Antibody Fv design against the winged helix-turn-helix protein DUF2582

The site on this Fusobacteriota protein, DUF2582, posed a problem of mixed chemistry. Its largely helical surface set tryptophans and aliphatic side chains among asparagines, lysines and acids, so a binder had to cover nonpolar patches without leaving nearby polar groups unpaired. All structures and outcomes here came from computation, and none was measured.

Target sequence, possibly a single domain: MKYSFEMIGNNAGIIWKTLADKPKQSIVELEKETKLKRDEILLALGWLIKEDKLTYEKIGRGIKFYLK

Starting Fv: VH: QVQLVQSGGEVKKPGASVKVSCKASGYTSTGDLISWVRQAPGQGLEWMGWIYPAKGLTKYAQKVQGRVSMTIDTHTSTANMELRSLRSDDTAVYYCAKESLRIFLRSEELGEMVWGQGTTVTVSS VL: DVVMTQSPLSLPVTLGQPASISCRSSQSLNPRNGFAVLSWFQQRPGQSPRRLIYKASNRASGVPDRFSGSGSGTDFTLKISRVEAEDVGVYYCMQTLFSPSTFGGGTKVEIK

The two are predicted to dock like this:
């Protein structure tokens, strides 16, 4: 299996910590900050959404994520 | 059951470099954060930085930025912290610690925080 | 940097009596409507630190139930309900929400 429960959860943890340090990040900005691939970030964001830890806002064409 | 075993103590002169190793034994998760913390004699704890082994992503405290490198050797399950251009105020016990990134999540799965035994680095003329 | 202020700096206690240690942060350690990202550590003389409490109030595995944590936002407390001889050492609070992670200055608990 390419992605494990443990790996996705740990990536969610690093995304969470990154957003705690620098709020309001796009996926592109998260790629730069974490070195995670886009697919890894999307799975991690899904985990955080499932935990009700994220909100987002639409800024122009883009979406920025931040901790609730 | 996870243990972190650090390299032995070292005495260094100002201007030299030191590398402290931290080897994990027992079950280990490659996604756990490895943090480095030091403690000068008679003083409190000071965070130095962390490494996220899965991507080699590092974050360093500003006080040591530019002088420190944290790496992981996944072949030997060994984290390394190198501190360069040593000064007398770098004299401290250096600890590695391993913790789960899921501690920030609602999940009740605990990554136990495990500390190494400490490595004394003495910087003197 | 987030400043973590502990009080008291030194806490002499009588065996069997309660102890209370305060930690205050310069910024809230709660994300919006989330749990506080604060840990308490114990360092016995000559030993490595050991985590007692995480998320402000959760006891780590293997930690006796005489240890409890409470608080949120900027004010946190570690309590020992009945101090035992093995509880001698220095206690630190630590925040990991903001970079850099920062520790309080420590509270030395000793038996008087």
């Amino acid at each position: 299996m390419k992605y494990s429960f443990e790996m996705i959860g740990n990536n969610a943890g690093i995304i969470w910590k990154t957003l705690a340090d620098k709020p309001k990040q796009s996926i592109v900005e998260l790629e730069k900050e974490t070195k995670l691939k886009r697919d890894e970030i999307l799975l991690a964001l899904g985990w955080l959404i499932k935990e009700d830890k994220l909100t987002y806002e639409k800024i122009g064409r883009g979406i920025k994520f931040y901790l609730k | 059951q996870v243990q972190l075993v650090q390299s032995g103590g070292e005495v260094k002169k100002p201007g030299a470099s030191v590398k402290v190793s931290c080897k994990a034994s027992g079950y280990t998760s490659t996604g756990d954060l490895i943090s480095w913390v030091r403690q000068a004699p008679g003083q409190g704890l000071e965070w130095m930085g962390w490494i996220y082994p899965a991507k080699g992503l590092t974050k360093y405290a500003q006080k040591v930025q530019g002088r420190v490198s944290m790496t992981i050797d996944t072949h030997t399950s060994t984290a390394n912290m190198e501190l360069r251009s040593l000064r007398s105020d770098d004299t401290a016990v250096y600890y590695c610690a391993k913790e789960s990134l899921r501690i920030f999540l609602r999940s009740e799965e605990l990554g136990e925080m495990v500390w190494g035994q400490g490595t004394t680095v003495t910087v003197s003329s | 940097d987030v400043v973590m202020t502990q009080s008291p700096l030194s806490l002499p206690v009588t065996l069997g009596q309660p102890a209370s240690i305060s930690c205050r942060s310069s910024q809230s350690l709660n994300p919006r409507n989330g749990f506080a990202v604060l840990s308490w550590f114990q360092q016995r003389p000559g030993q490595s630190p050991r985590r007692l409490i995480y998320k402000a109030s959760n006891r780590a595995s293997g930690v006796p139930d005489r240890f409890s944590g409470s608080g949120s936002g900027t004010d946190f407390t570690l309590k020992i309900s009945r101090v035992e001889a093995e509880d001698v050492g220095v206690y630190y609070c630590m925040q990991t929400l903001f970079s850099p992670s920062t520790f309080g200055g420590g509270t030395k608990v000793e038996i008087k």

HC and LC mark the binder's heavy and light chains, and residues without a prefix belong to the target. Numbering is sequential along each chain and follows no antibody scheme.

Trial 1. LC S99T increased predicted affinity over the starting design and became the running best. The serine, in CDR-L3, had hydrogen-bonded to D21. Threonine kept that bond and added one to K17, while HC R102 gained contact with W47. The extra methyl group may have held the hydroxyl in a more useful orientation.

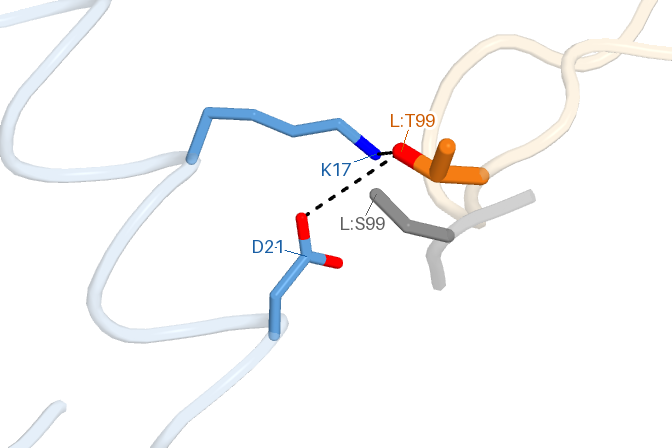
LC S99T beside target K17 and D21, with the old side chain in gray, the new one in orange and target residues in blue. These views use one predicted model apiece and draw its polar contacts as dashes; a bond that most other predictions lack is treated as absent in the text.

Trial 2. LC F35I left predicted binding about level with the running best and was not kept. The CDR-L1 phenylalanine had only grazed K53, and isoleucine made no lasting contact, so the ring probably contributed little.

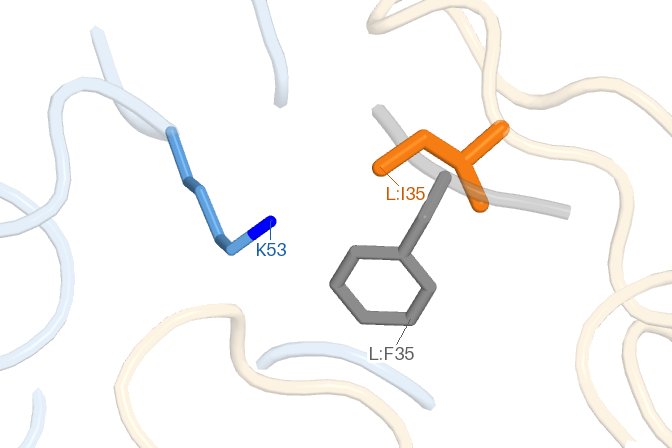
LC F35I with target K53.

Trial 3. HC S100D/S107A gave a predicted loss and was discarded. In CDR-H3, HC S100 had hydrogen-bonded to N10, which aspartate only brushed, and HC R102 lost its bond to N10 too. HC S107 had lightly touched W47 and E51, and alanine retained only the E51 contact. Poorer pairing of the N10 amide was a plausible cause, though the changes were not tested separately.

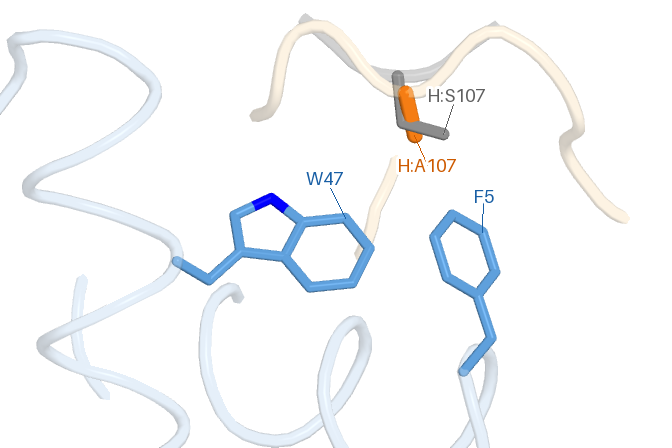
HC S107A with target F5 and W47.

Trial 4. LC L97Y made no clear difference to predicted affinity, and leucine stayed. Both residues lay against W16 and made a backbone hydrogen bond to K17. Tyrosine also reached A20, but this CDR-L3 position seemed adequately filled by either side chain.

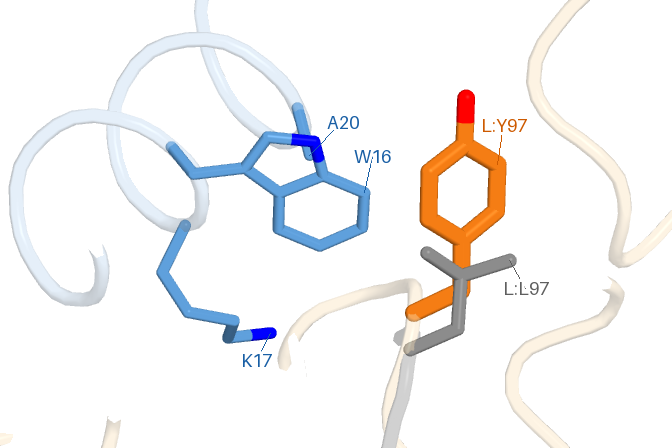
LC L97Y with target W16, K17 and A20.

Trial 5. HC R102G scored about the same as the running best and was not adopted. The CDR-H3 arginine had rested on E6, G9 and W47 and hydrogen-bonded to N10 and the E6 backbone. Glycine offered only a backbone bond to N10. Nearby contacts shifted, with HC Y52 engaging N11 more closely and HC L105 leaving W47. The contacts did not clearly explain why so much side chain was dispensable.

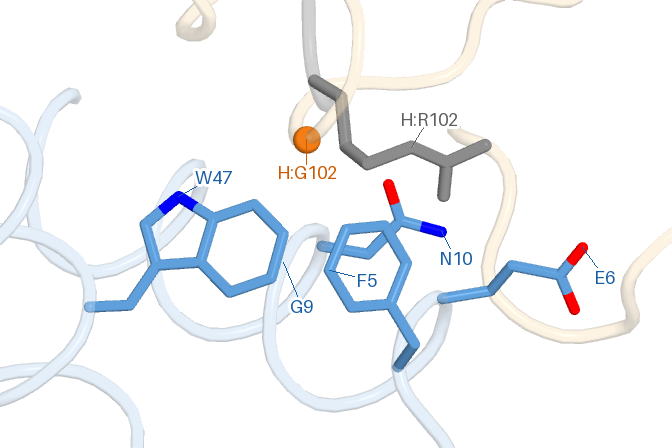
HC R102G with target F5, E6, G9, N10 and W47.

Trial 6. HC Y52N/LC T99A caused a large predicted loss and was rejected. The CDR-H2 tyrosine had covered N10 and I14 and hydrogen-bonded to N11, while LC T99 had bonded to K17 and D21. The variant could not be placed reliably on the target. Losing the ring's reach, the threonine hydroxyl or both could have been responsible.

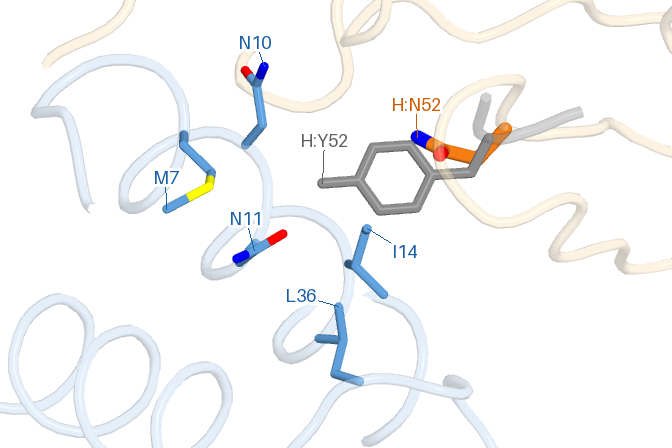
HC Y52N with target M7, N10, N11, I14 and L36.

Trial 7. With HC L101K/L105I, predicted binding was far weaker, and the running best stood. These CDR-H3 leucines had lain along one helix, HC L101 against N10, G13 and I14, and HC L105 against A12 and G13 as well as the more distant W47. No dependable binding arrangement emerged. Glycine leaves room for close nonpolar contact, where a lysine charge would be costly to bury, but the altered branching at HC 105 may also have mattered.

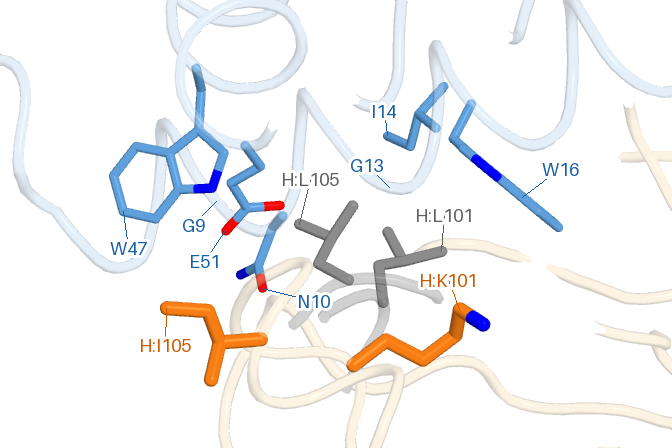
HC L101K/L105I with target G9, N10, G13, I14, W16, W47 and E51.

Trial 8. HC S107G/LC T99S scored below the running best and was dropped. Glycine gave up the faint contacts of HC S107 with W47 and E51. Serine at LC 99 held only a backbone bond to D21, losing K17, and HC R102 left W47. This largely undid the contact gains of trial 1, although added loop flexibility from glycine may have contributed.

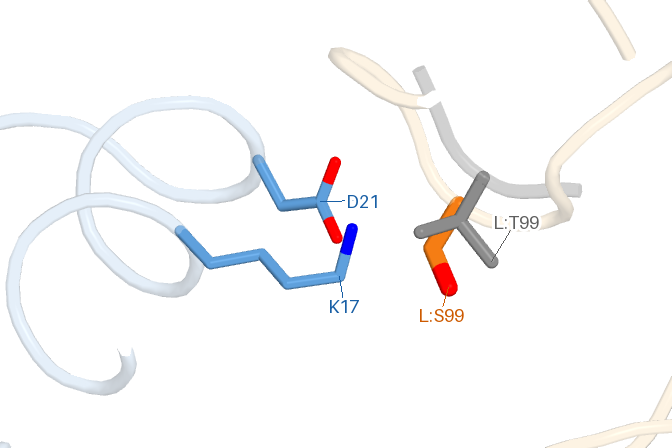
LC T99S with target K17 and D21.

Trial 9. HC G31N left predicted affinity essentially unchanged and was not retained. Asparagine preserved this CDR-H1 position's backbone bond to N10 and added contact with M7, as did HC A54. There was evidently room for a side chain, but a polar amide may have gained little against methionine.

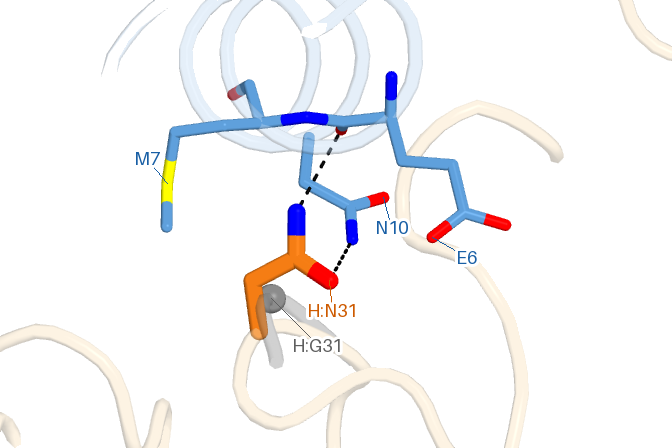
HC G31N with target E6, M7 and N10.

Trial 10. HC G31F/LC S101Y produced a predicted gain, and both changes entered the running best. Where glycine had supplied a backbone bond to N10, phenylalanine spread across E6, M7 and N10. In CDR-L3, tyrosine lay against K17, which serine had not steadily reached, and HC L105 picked up W16. Aromatic rings suit both methionine and the aliphatic stem of lysine, so either change could have helped.

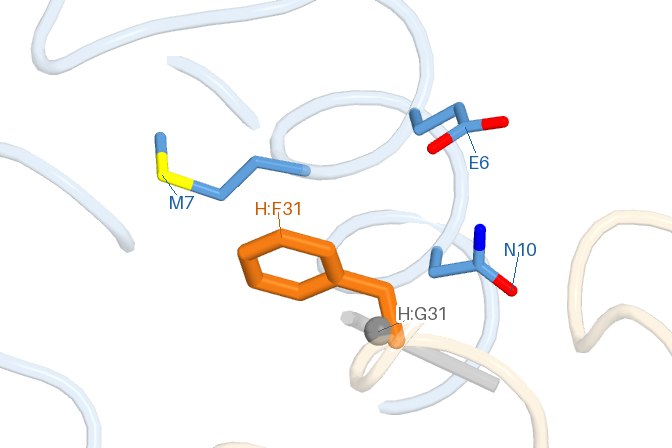
HC G31F with target E6, M7 and N10.

Trial 11. Predicted affinity decreased with HC R106Y/LC T99Y, and neither was kept. The CDR-H3 arginine had hydrogen-bonded to the E51 backbone, despite sitting near the like charge of K53. Tyrosine lost that bond but kept the one from its own backbone and leaned on E51 and K53. At LC 99, ring contacts with K17 and D21 replaced the hydrogen bond to D21. HC Y52 also slipped off N10 and I14. New contacts, including HC D32 with N10, apparently did not compensate.

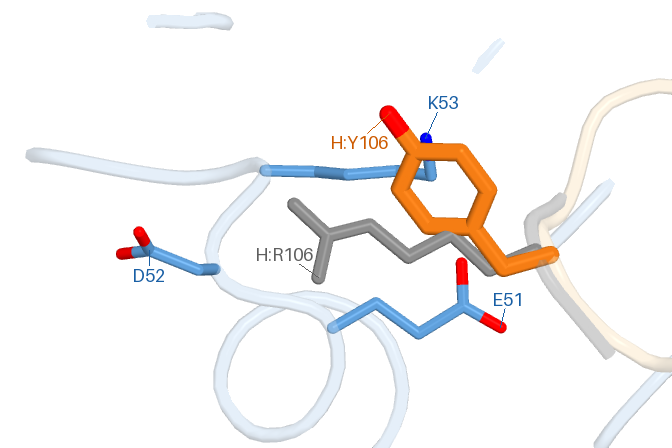
HC R106Y with target E51, D52 and K53.

Trial 12. HC Y27R/LC T99P weakened predicted binding and was set aside. The CDR-H1 tyrosine had only skimmed E6, and arginine found no steady partner. Proline touched D21 but cannot donate a hydrogen bond, and nearby LC L97 lost its backbone bond to K17. Disturbance of CDR-L3 was a likely contributor, even with a new salt bridge from HC K59 to D21.

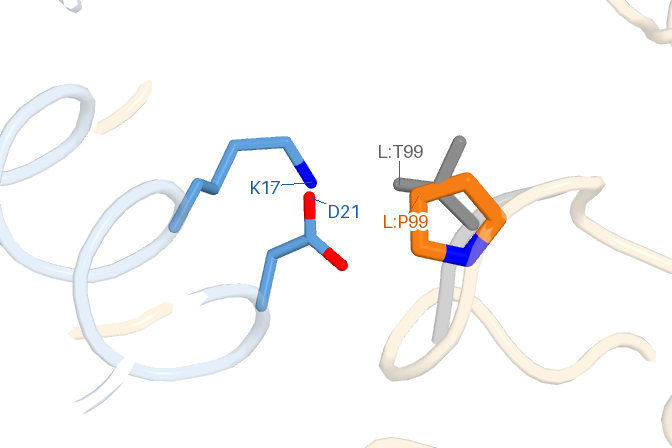
LC T99P with target K17 and D21.

Trial 13. LC F98Y brought neither a predicted gain nor a loss, so phenylalanine remained. This CDR-L3 ring sat at the margin of K17 and D21. Tyrosine also grazed A20, but its hydroxyl formed no bond to the target.

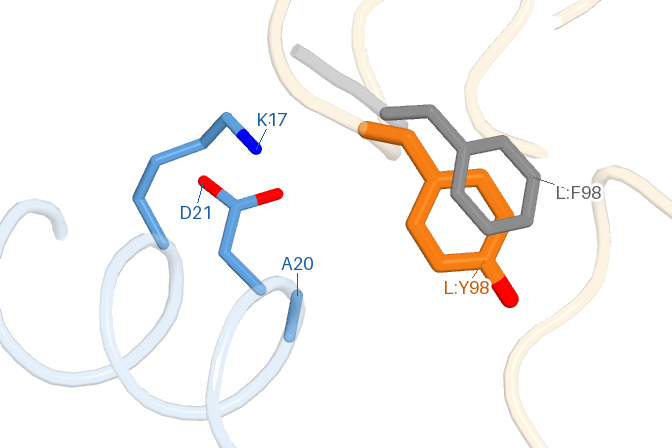
LC F98Y with target K17, A20 and D21.

Trial 14. HC K55N/L101I scored above the running best and replaced it. The CDR-H2 lysine had lain on K35 and L36 and formed a salt bridge with E40. Asparagine instead hydrogen-bonded to the backbone of T34 and K35. Isoleucine kept the nonpolar fit at N10, G13 and I14, although hydrogen bonds from HC 100 and HC 101 to N10 disappeared. A short amide may have suited this edge better than a flexible, charged lysine, but the gain belonged to the pair.

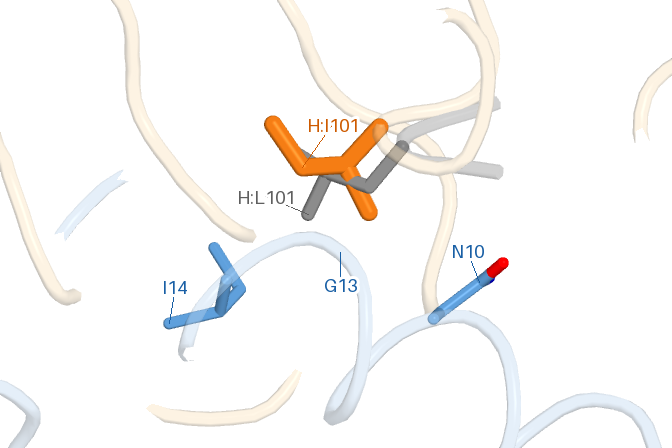
HC L101I with target N10, G13 and I14.

Trial 15. HC L57K/LC F35Y sharply decreased predicted affinity and was rejected. The CDR-H2 leucine had nestled against I14, T34 and K35, whereas LC F35 hardly met K53. The modelled complex was too uncertain to read new contacts. Since LC 35 had tolerated isoleucine, the likelier cause was a positive charge placed against I14 and beside K35.

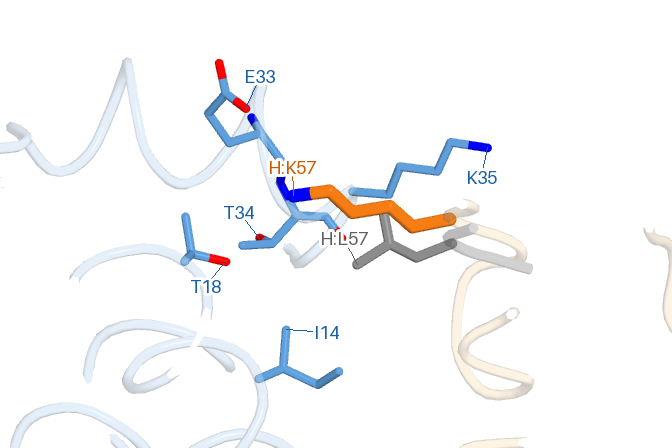
HC L57K, overlaid on the earlier design's pose, with target I14, T18, E33, T34 and K35.

Trial 16. HC L57I/LC F35N scored far below the running best and was also rejected. Isoleucine still met T34 and K35 but lost I14, and asparagine gave up the slight K53 contact. In CDR-H1, HC S29 and HC F31 lost hydrogen bonds to E6 and N10. Together with trial 15, this suggested that HC 57 needed leucine's shape as well as its nonpolar character, although both trials also altered LC 35.

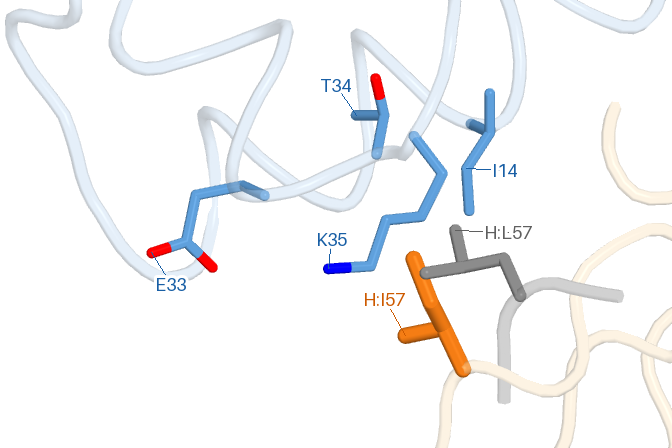
HC L57I with target I14, E33, T34 and K35.

Trial 17. After HC F104L, predicted binding was about as strong as before, and the change was not carried forward. Leucine covered W16 and K17 as the CDR-H3 phenylalanine had, suggesting that nonpolar bulk sufficed. Elsewhere, gains such as a salt bridge from HC K59 to E33 came with losses at E51.

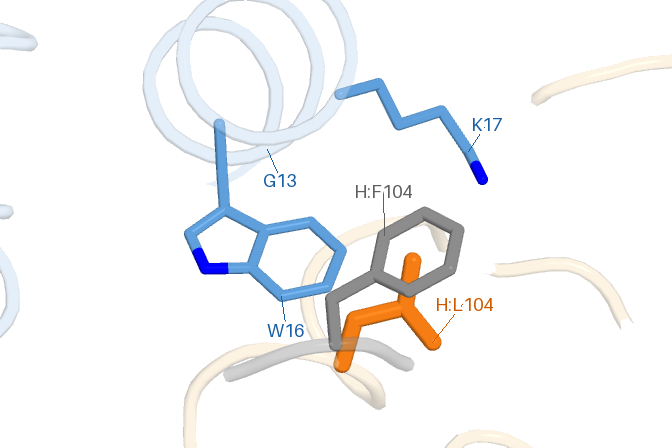
HC F104L with target G13, W16 and K17.

Trial 18. HC A54Y strengthened predicted binding and became the running best. The CDR-H2 alanine had made no steady contact. Tyrosine lay against L36 and E40 and hydrogen-bonded to E40, engaging residues that HC K55 had contacted until trial 14. Its ring and hydroxyl probably matched this pairing of a nonpolar side chain and an acid, outweighing the loss of HC Y52 contact with N10.

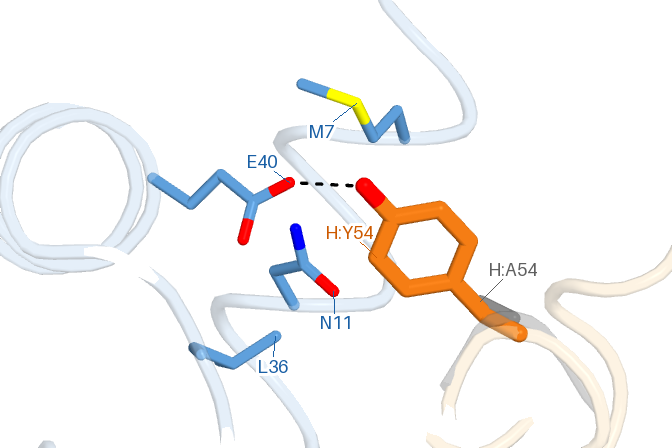
HC A54Y with target M7, N11, L36 and E40.

The best design overall came from trial 18 and carried HC G31F/A54Y/K55N/L101I and LC S99T/S101Y. It scored far above the start, with a confidently predicted interface.

Final Fv: VH: QVQLVQSGGEVKKPGASVKVSCKASGYTSTFDLISWVRQAPGQGLEWMGWIYPYNGLTKYAQKVQGRVSMTIDTHTSTANMELRSLRSDDTAVYYCAKESIRIFLRSEELGEMVWGQGTTVTVSS VL: DVVMTQSPLSLPVTLGQPASISCRSSQSLNPRNGFAVLSWFQQRPGQSPRRLIYKASNRASGVPDRFSGSGSGTDFTLKISRVEAEDVGVYYCMQTLFTPYTFGGGTKVEIK

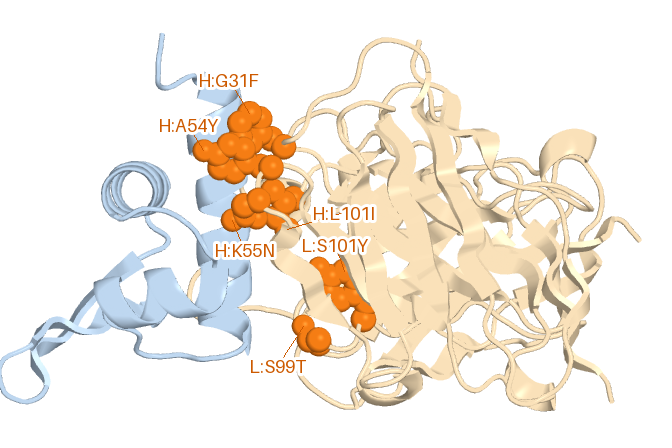
The whole final complex, with the target in pale blue, the binder in pale orange and side chains that differ from the start as orange spheres.

For this target, the predictions favored a nonpolar core over G13, I14 and W16. It comprised HC W50 and HC Y52, leucines at HC 57 and HC 105, and an aliphatic residue at HC 101, with either aromatic or aliphatic bulk at HC 104 and LC 97. Around it, they favored rings at HC 31 against M7 and LC 101 against K17, tested only together, and tyrosine at HC 54 against L36 and E40. The preferred polar groups were threonine at LC 99 for D21 and, as part of a paired change, asparagine at HC 55 for the T34 and K35 backbone.

The changes to avoid, all inferred from paired trials, were lysine at HC 57 or HC 101, isoleucine at HC 57, shortening HC Y52 and replacing LC T99. Extra contacts at the margins, as at LC 97 and LC 98, did not by themselves raise predicted affinity.